# Shaping a nanobody against the protease Prp

The surface this nanobody covers is a stretch of helix and the neighbouring strands and loops of Prp, a ribosomal processing cysteine protease from a Bacillota bacterium.

Target: MTKIRLFFNGNDIIGFSAEGHTGFADRGEDIVCAAISVLTQTAVIGLQQELGLKVDVEIKDGLLQCRLPVQVDDRLWQQSQVILRVMYAGLRAILQEYGKQYLDIEEVEQCG

Starting binder: QVQLVESGGGLVQAGGSLRLSCAASGFTFVIIDMGWYRQAPGKEREFVAAITSTGDDTYYADSVKGRFTISRDNAKNTVYLQMNSLKPEDTAVYYCAVNNSSGSTGDQKPAYWGQGTQVTVSS

Predicted structure:
């Protein structure tokens, strides 16, 4: 089961984390983990390579965390929101199709 | 499983050059910032250089600035450290590391390091 946390400041997504290891080793679970990994990592690639943003990326055992930089012009900021909301929409589609045994999504409000 | 394997160390005379390589595997290399650290005998491990995931920005400790160059080849999942104008004080074990904080050398604590490669600079 993968736990996704989306970090919000108001209506804006300012980062996310993907954490977890599967409690299952069956074929269906492997496909869902691959889909989640592609969605999250593709979002980071888009932010870095298509937008040129200096995002803060951290990895450790079972964790990927990404945070947007604090000083971004309005146009790039809006483009980053499109990328992150597409990722979020894909994750919600996975959750709806496969259920909470594979994916849990939490929205976390960040002050500041 | 994250693996970082350094190579290219050795014995070199002062004023000489070496190029270190770090082969990375077990993670998505192209989204991760990378760095080099070193540890001299009896001293704490210290920051040497860092490079952003895209390679667009590089950072150096003051003691190596102008002499060392960090680079990366994202097609080969490899990080390099070109060391020129080597001094005896550069003698250390050099470690490749995953750099978990973008743009900062003082607040970084790498999550993963390699086994290291010995660099010895003789006078």
């Amino acid at each position: 089961m993968t736990k996704i946390r989306l970090f919000f400041n108001g209506n804006d997504i300012i980062g996310f984390s993907a954490e977890g290891h599967t409690g299952f080793a069956d074929r269906g679970e492997d496909i869902v983990c691959a889909a989640i990994s592609v969605l999250t990592q593709t979002a980071v690639i888009g932010l870095q390579q298509e937008l040129g943003l200096k995002v803060d990326v951290e990895i450790k055992d079972g964790l990927l965390q990404c945070r947007l930089p604090v000083q971004v012009d309005d146009r790039l900021w809006q483009q980053s929101q499109v990328i992150l909301r597409v990722m979020y929409a894909g994750l919600r589609a996975i959750l709806q199709e496969y259920g909470k045994q594979y994916l849990d999504i939490e929205e976390v409000e960040q002050c500041g | 499983q994250v693996q970082l394997v350094e190579s290219g160390g050795g014995l070199v005379q002062a004023g000489g050059s070496l190029r270190l390589s770090c082969a990375a595997s077990g993670f998505t290399f192209v989204i991760i910032d990378m760095g080099w650290y070193r540890q001299a005998p009896g001293k704490e491990r210290e920051f040497v250089a860092a490079i952003t995931s895209t390679g667009d920005d590089t950072y150096y400790a003051d003691s190596v600035k102008g002499r060392f160059t960090i680079s990366r080849d994202n097609a080969k999942n490899t990080v390099y450290l070109q060391m020129n104008s080597l001094k005896p004080e550069d003698t250390a074990v050099y470690y490749c590391a995953v750099n978990n904080s973008s743009g900062s050398t003082g607040d970084q604590k790498p999550a993963y390091w390699g086994q290291g490669t010995q660099v010895t600079v003789s006078s």

All structures and outcomes here come from computer prediction, not measurement. Each variant is built on and compared with the incumbent, the best design so far. Substitutions are always in the binder, and numbering is sequential rather than by an antibody scheme.

## T to Q at position 54, G to Y at position 103

Problem: Binder T54 (CDR2) grazes target Q48, and G103 (CDR3) has no steady contact. Is this variant predicted to lose affinity?

Solution: No, it gains predicted affinity and becomes the incumbent. The longer Q54 packs against and hydrogen-bonds to target Q48, Y103 makes a backbone hydrogen bond with target D56, and binder D56 gains a salt bridge to target K54. Either substitution could be responsible.

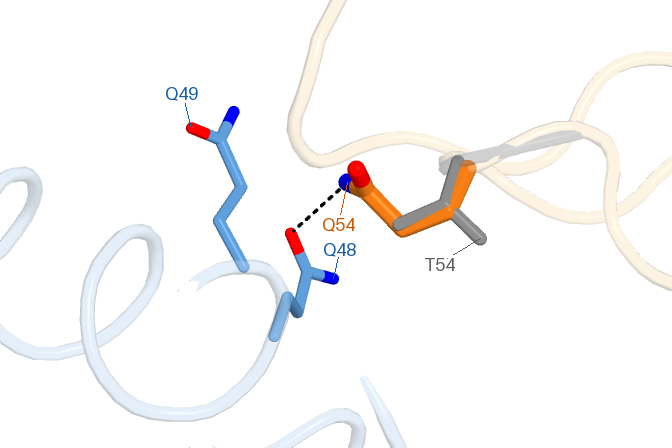
T to Q at position 54 beside target Q48 and Q49, with the old side chain gray, the new orange and the target blue. Dashes in these pictures mark polar contacts in a single prediction; a bond that most other predictions lack is treated as absent in the text.

## T to E at position 52, Y to Q at position 103

Problem: Binder T52 (CDR2) skims target K54, and Y103 bonds with target D56. Do these substitutions disrupt modelled association?

Solution: Yes, modelled association is disrupted. E52 forms a salt bridge with target K54, but Q103 loses steady contact. An extra charge pair evidently guarantees no gain.

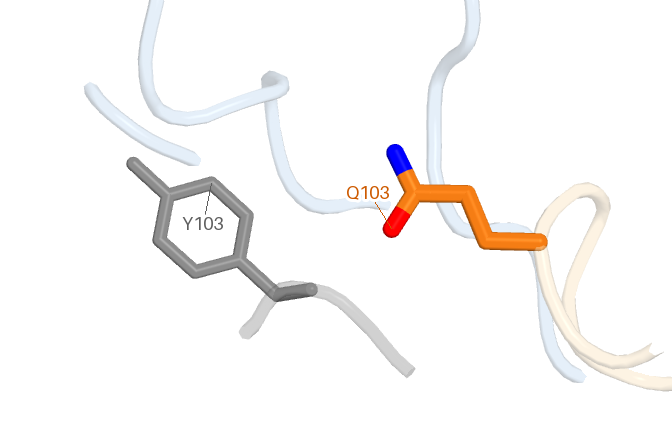
Y to Q at position 103, with the old binder overlaid on the new pose.

## I to L at positions 31 and 32, D to W at position 56

Problem: In CDR1, I31 contacts target V44, I45 and Q48, and I32 contacts target I59. Binder D56 (CDR2) pairs with target K54. Comment on whether the substitutions favour or disfavour predicted binding.

Solution: They do neither, so the incumbent stays. The pose shifts, but both leucines still pack on the hydrophobic patch, and W56 lies against target G52, L53 and K54. New CDR3 backbone bonds may offset packing lost elsewhere.

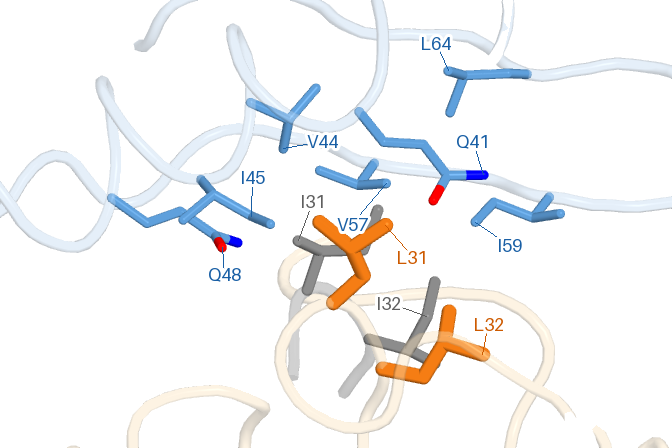
I to L at positions 31 and 32, near target V44, I45 and I59.

## F to I at position 27, I to D at position 31, Y to W at position 112

Problem: Binder F27 (CDR1) and Y112 (CDR3) rest on target I59, and I31 on the target helix. Is predicted binding preserved, improved or reduced?

Solution: Greatly reduced, with no reliable pose. Placing a charge against target V44 and I45 is a plausible cause, though the other substitutions may contribute.

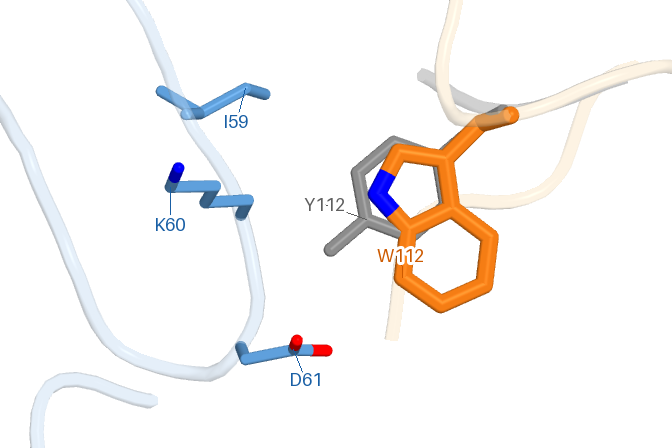
Y to W at position 112, overlaid on the earlier pose near target I59, K60 and D61.

## D to G at position 56, D to N at position 57, Y to L at position 103

Problem: Both binder aspartates, in CDR2, pair with target K54, while Y103 bonds with target D56. Does the variant lose predicted affinity?

Solution: Yes, predicted affinity is lost, and the placement is uncertain. Removing both negative charges may leave the target lysine without a partner.

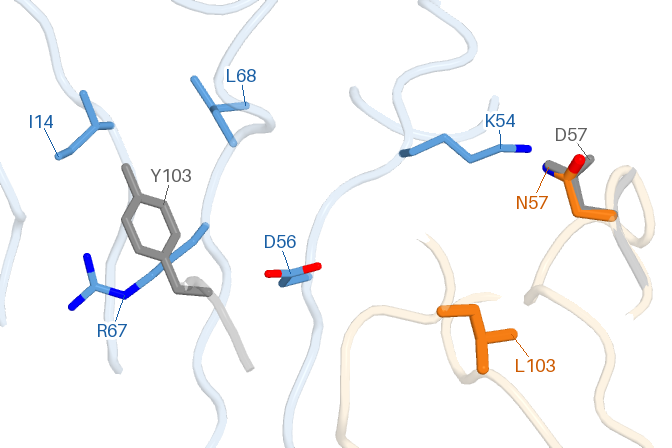
Y to L at position 103 and D to N at position 57, overlaid on the earlier pose near target K54 and D56.

## F to L at position 27, S to G at position 101

Problem: Binder F27 leans on target I59, and S101 (CDR3) brushes target D56 and V57. Is modelled association disrupted?

Solution: No, it is essentially unaffected, and the incumbent stays. Neither new residue holds a contact, and binder V98 also leaves target I59, suggesting that these contacts are expendable.

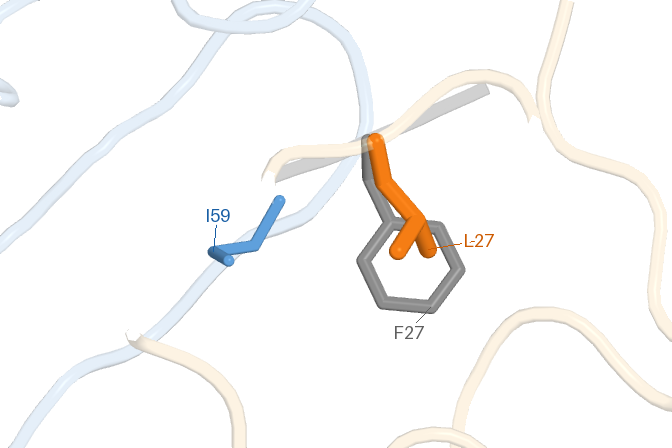
F to L at position 27, beside target I59.

## D to S at position 56, N to G at position 100, Y to W at position 103

Problem: Binder D56 pairs with target K54, and Y103 bonds with target D56. N100 (CDR3) packs against target E58 and bonds to the target I59 backbone. Comment on whether this variant favours or disfavours predicted binding.

Solution: It disfavours predicted binding, and no dependable pose emerges. Glycine may loosen the loop's hold on the strand, but its effect is not isolated.

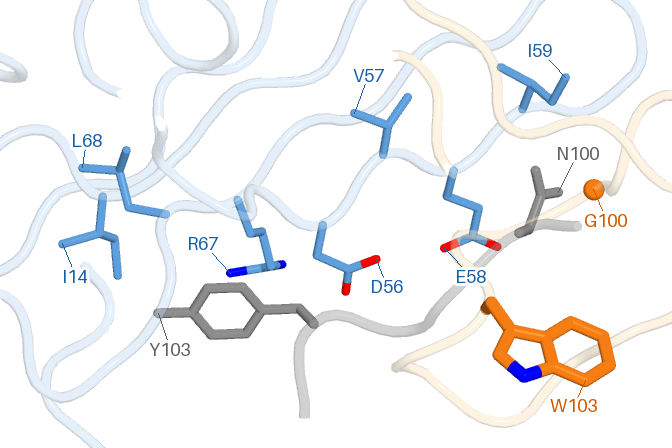
N to G at position 100 and Y to W at position 103, near target D56, E58 and I59.

## D to K at position 56, S to G at position 102, Y to L at position 103

Problem: Binder D56 pairs with target K54. In CDR3, S102 grazes target D56 and Y103 bonds with it. Is predicted binding preserved, improved or reduced?

Solution: Preserved, and the incumbent stays. The salt bridge and position 103's bond disappear, while binder Q54 gains a hydrogen bond to target Q49. Neither lost contact seems indispensable, which points to D57 as the more important aspartate.

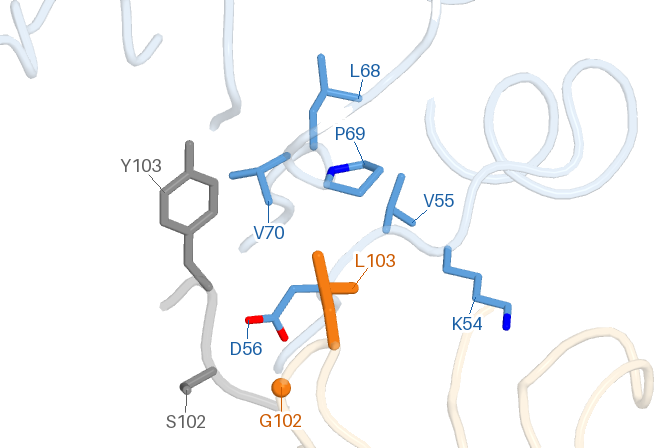
Y to L at position 103 and S to G at position 102 near target K54, V55 and D56, with the old binder overlaid on the new pose.

## F to Y at position 27, I to V at position 31, S to K at position 102

Problem: Binder F27 touches target I59, I31 sits on the target helix, and S102 skims target D56. Is the variant expected to lose affinity?

Solution: Yes, predicted affinity falls sharply, and the pose is unresolved. Valine may underfill the helix contact, or tyrosine's hydroxyl may suit its hydrophobic surroundings poorly.

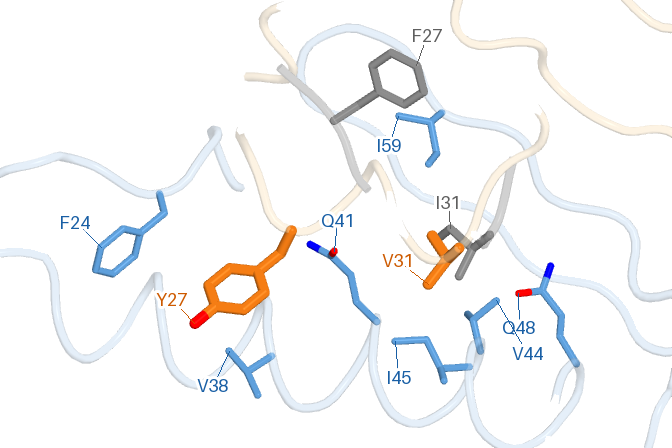
I to V at position 31 and F to Y at position 27, near target V44, I45 and I59.

## G to V at position 26, I to L at position 31, T to M at position 52

Problem: Binder G26 (CDR1) has no steady contact, I31 packs against the target helix, and T52 grazes target K54. Do the substitutions disrupt modelled association?

Solution: Yes, severely, leaving no trustworthy pose. L31 is tolerated in an earlier variant, so suspicion falls on its companions. Valine, for instance, may forbid a backbone shape that glycine allows.

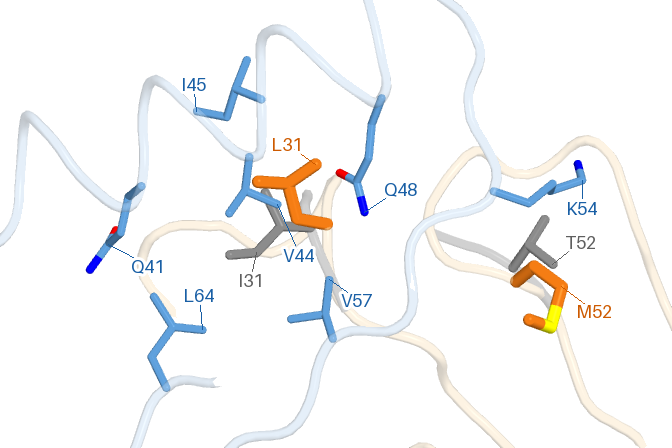
I to L at position 31 and T to M at position 52, overlaid on the earlier pose near target V44, I45 and K54.

## I to F at position 32, D to E at position 56

Problem: Binder I32 rests on target I59, and binder D56 pairs with target K54. Comment on whether these substitutions favour or disfavour predicted binding.

Solution: They do neither, and the incumbent stays. E56 keeps the salt bridge. The larger F32 reaches target F24, V57 and L64, but packing on target I59 is lost, apparently an even trade.

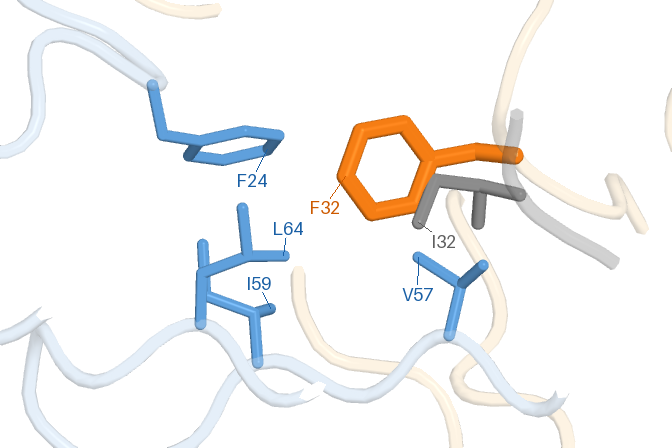
I to F at position 32, among target F24, V57, I59 and L64.

## F to Y at position 27, D to G at position 56, Y to P at position 112

Problem: Binder F27 and Y112 contact target I59, Y112 also bonds to the target D61 backbone, and binder D56 pairs with target K54. Is predicted binding preserved, improved or reduced?

Solution: Greatly reduced, without a credible pose. Proline offers neither tyrosine's aromatic ring nor its hydroxyl. However, Y27 and G56 each appear in an earlier setback, so the blame is unclear.

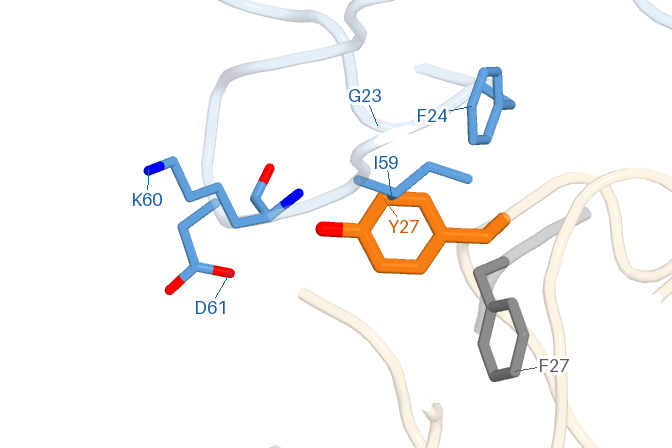
F to Y at position 27, near target F24, I59 and D61.

## V to I at position 30, N to L at position 99, S to N at position 101

Problem: Binder V30 (CDR1) packs against target I45. In CDR3, N99 has no steady contact and S101 brushes target D56 and V57. Does the variant lose predicted affinity?

Solution: No, it gains predicted affinity and becomes the incumbent. The three positions acquire no new partners. The larger I30 may cover target I45 better, but the contacts do not establish a cause.

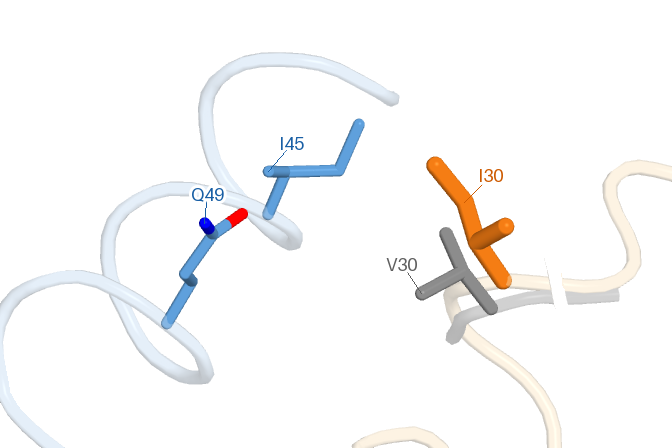
V to I at position 30, beside target I45 and Q49.

## S to A at position 53, Q to T at position 54, S to F at position 102

Problem: In CDR2, S53 and Q54 hydrogen-bond to target Q48, while S102 now bonds to target D56. Is modelled association disrupted?

Solution: No, it is strongly promoted, making this the incumbent. Both CDR2 bonds to target Q48 vanish, as does binder D56's salt bridge. F102 makes a backbone hydrogen bond with target D56, while binder N101 pairs backbone to backbone with target V57 and bonds to target E58. A closer fit of CDR3 along the strand probably outweighs the losses.

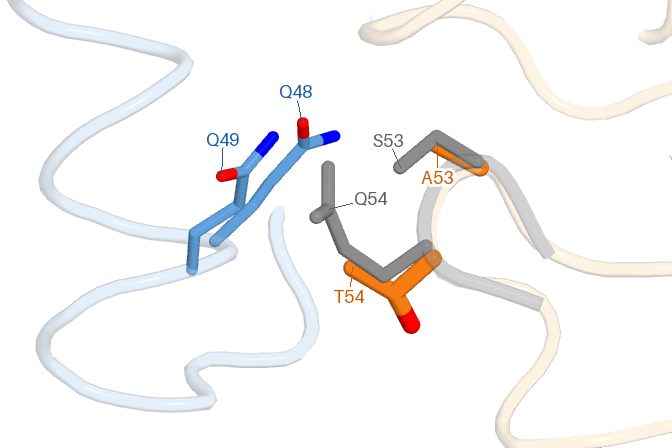
Q to T at position 54 and S to A at position 53, beside target Q48 and Q49.

## D to S at position 33, T to S at position 52, Q to M at position 108

Problem: Binder D33 (CDR1), T52 (CDR2) and Q108 (CDR3) all lack steady target contacts. Comment on whether the substitutions favour or disfavour predicted binding.

Solution: They favour predicted binding and are carried forward. None of the new residues holds a contact either, so the interface offers no explanation; loop shape may be involved.

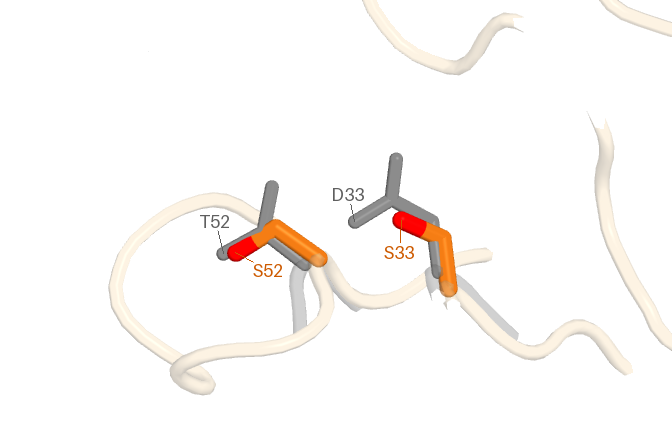
D to S at position 33 and T to S at position 52, with no target residue close enough to draw.

## T to P at position 54, N to D at position 100, Y to F at position 103

Problem: Binder T54 packs against target Q48, N100 contacts target E58 and I59, and Y103 contacts target K54 and D56. Is predicted binding preserved, improved or reduced?

Solution: Reduced. F103 keeps its contacts, but P54 only grazes target Q48. D100 puts a negative charge beside target E58, which loses its bond to binder N101. Repulsion is a likely contributor.

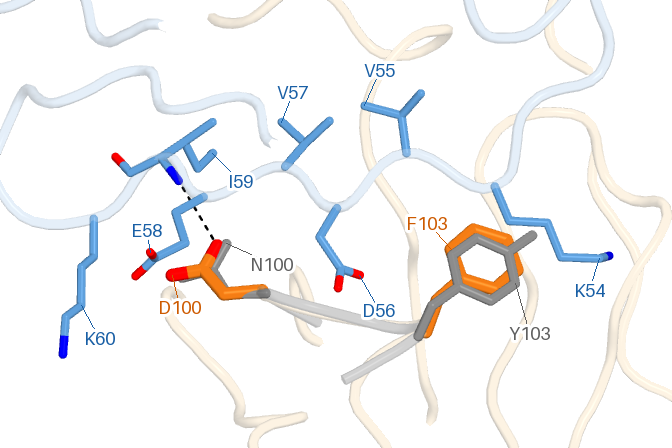
N to D at position 100 and Y to F at position 103, along target K54 to K60.

## What this target wants from a binder

The best design overall is the variant that introduces S33, S52 and M108. It also carries I30, A53, L99, N101, F102 and Y103, with T54 restored. Its interface is confidently modelled, and its predicted binding far exceeds the starting binder's.

Final binder: QVQLVESGGGLVQAGGSLRLSCAASGFTFIIISMGWYRQAPGKEREFVAAISATGDDTYYADSVKGRFTISRDNAKNTVYLQMNSLKPEDTAVYYCAVLNNFYSTGDMKPAYWGQGTQVTVSS

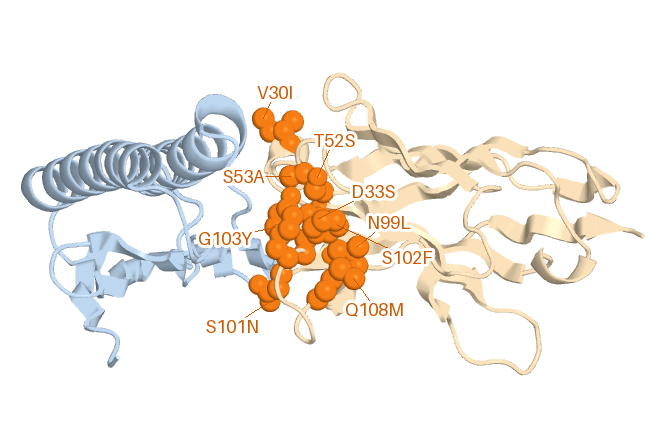
The final complex, with the target pale blue, the binder pale orange and side chains that differ from the start as orange spheres.

The predictions favour hydrophobic side chains at binder positions 30 to 32, covering target V44, I45 and I59, with T28 bonding to target Q41. They favour a CDR3 that follows the target strand: neutral asparagines at 100 and 101 beside target E58, backbone hydrogen bonds from positions 102 to 104 to target D56, and tyrosines at 103 and 112 packing at either end. An acid at binder position 57 pairs with target K54, whereas position 56 accepts varied chemistry.

The predictions disfavour variants with a charge or a shorter side chain at 31, an acid or glycine at 100, tyrosine at 27, or replacements for G26, D57 or Y112. Each of these comes with other substitutions, so they are cautions rather than isolated effects.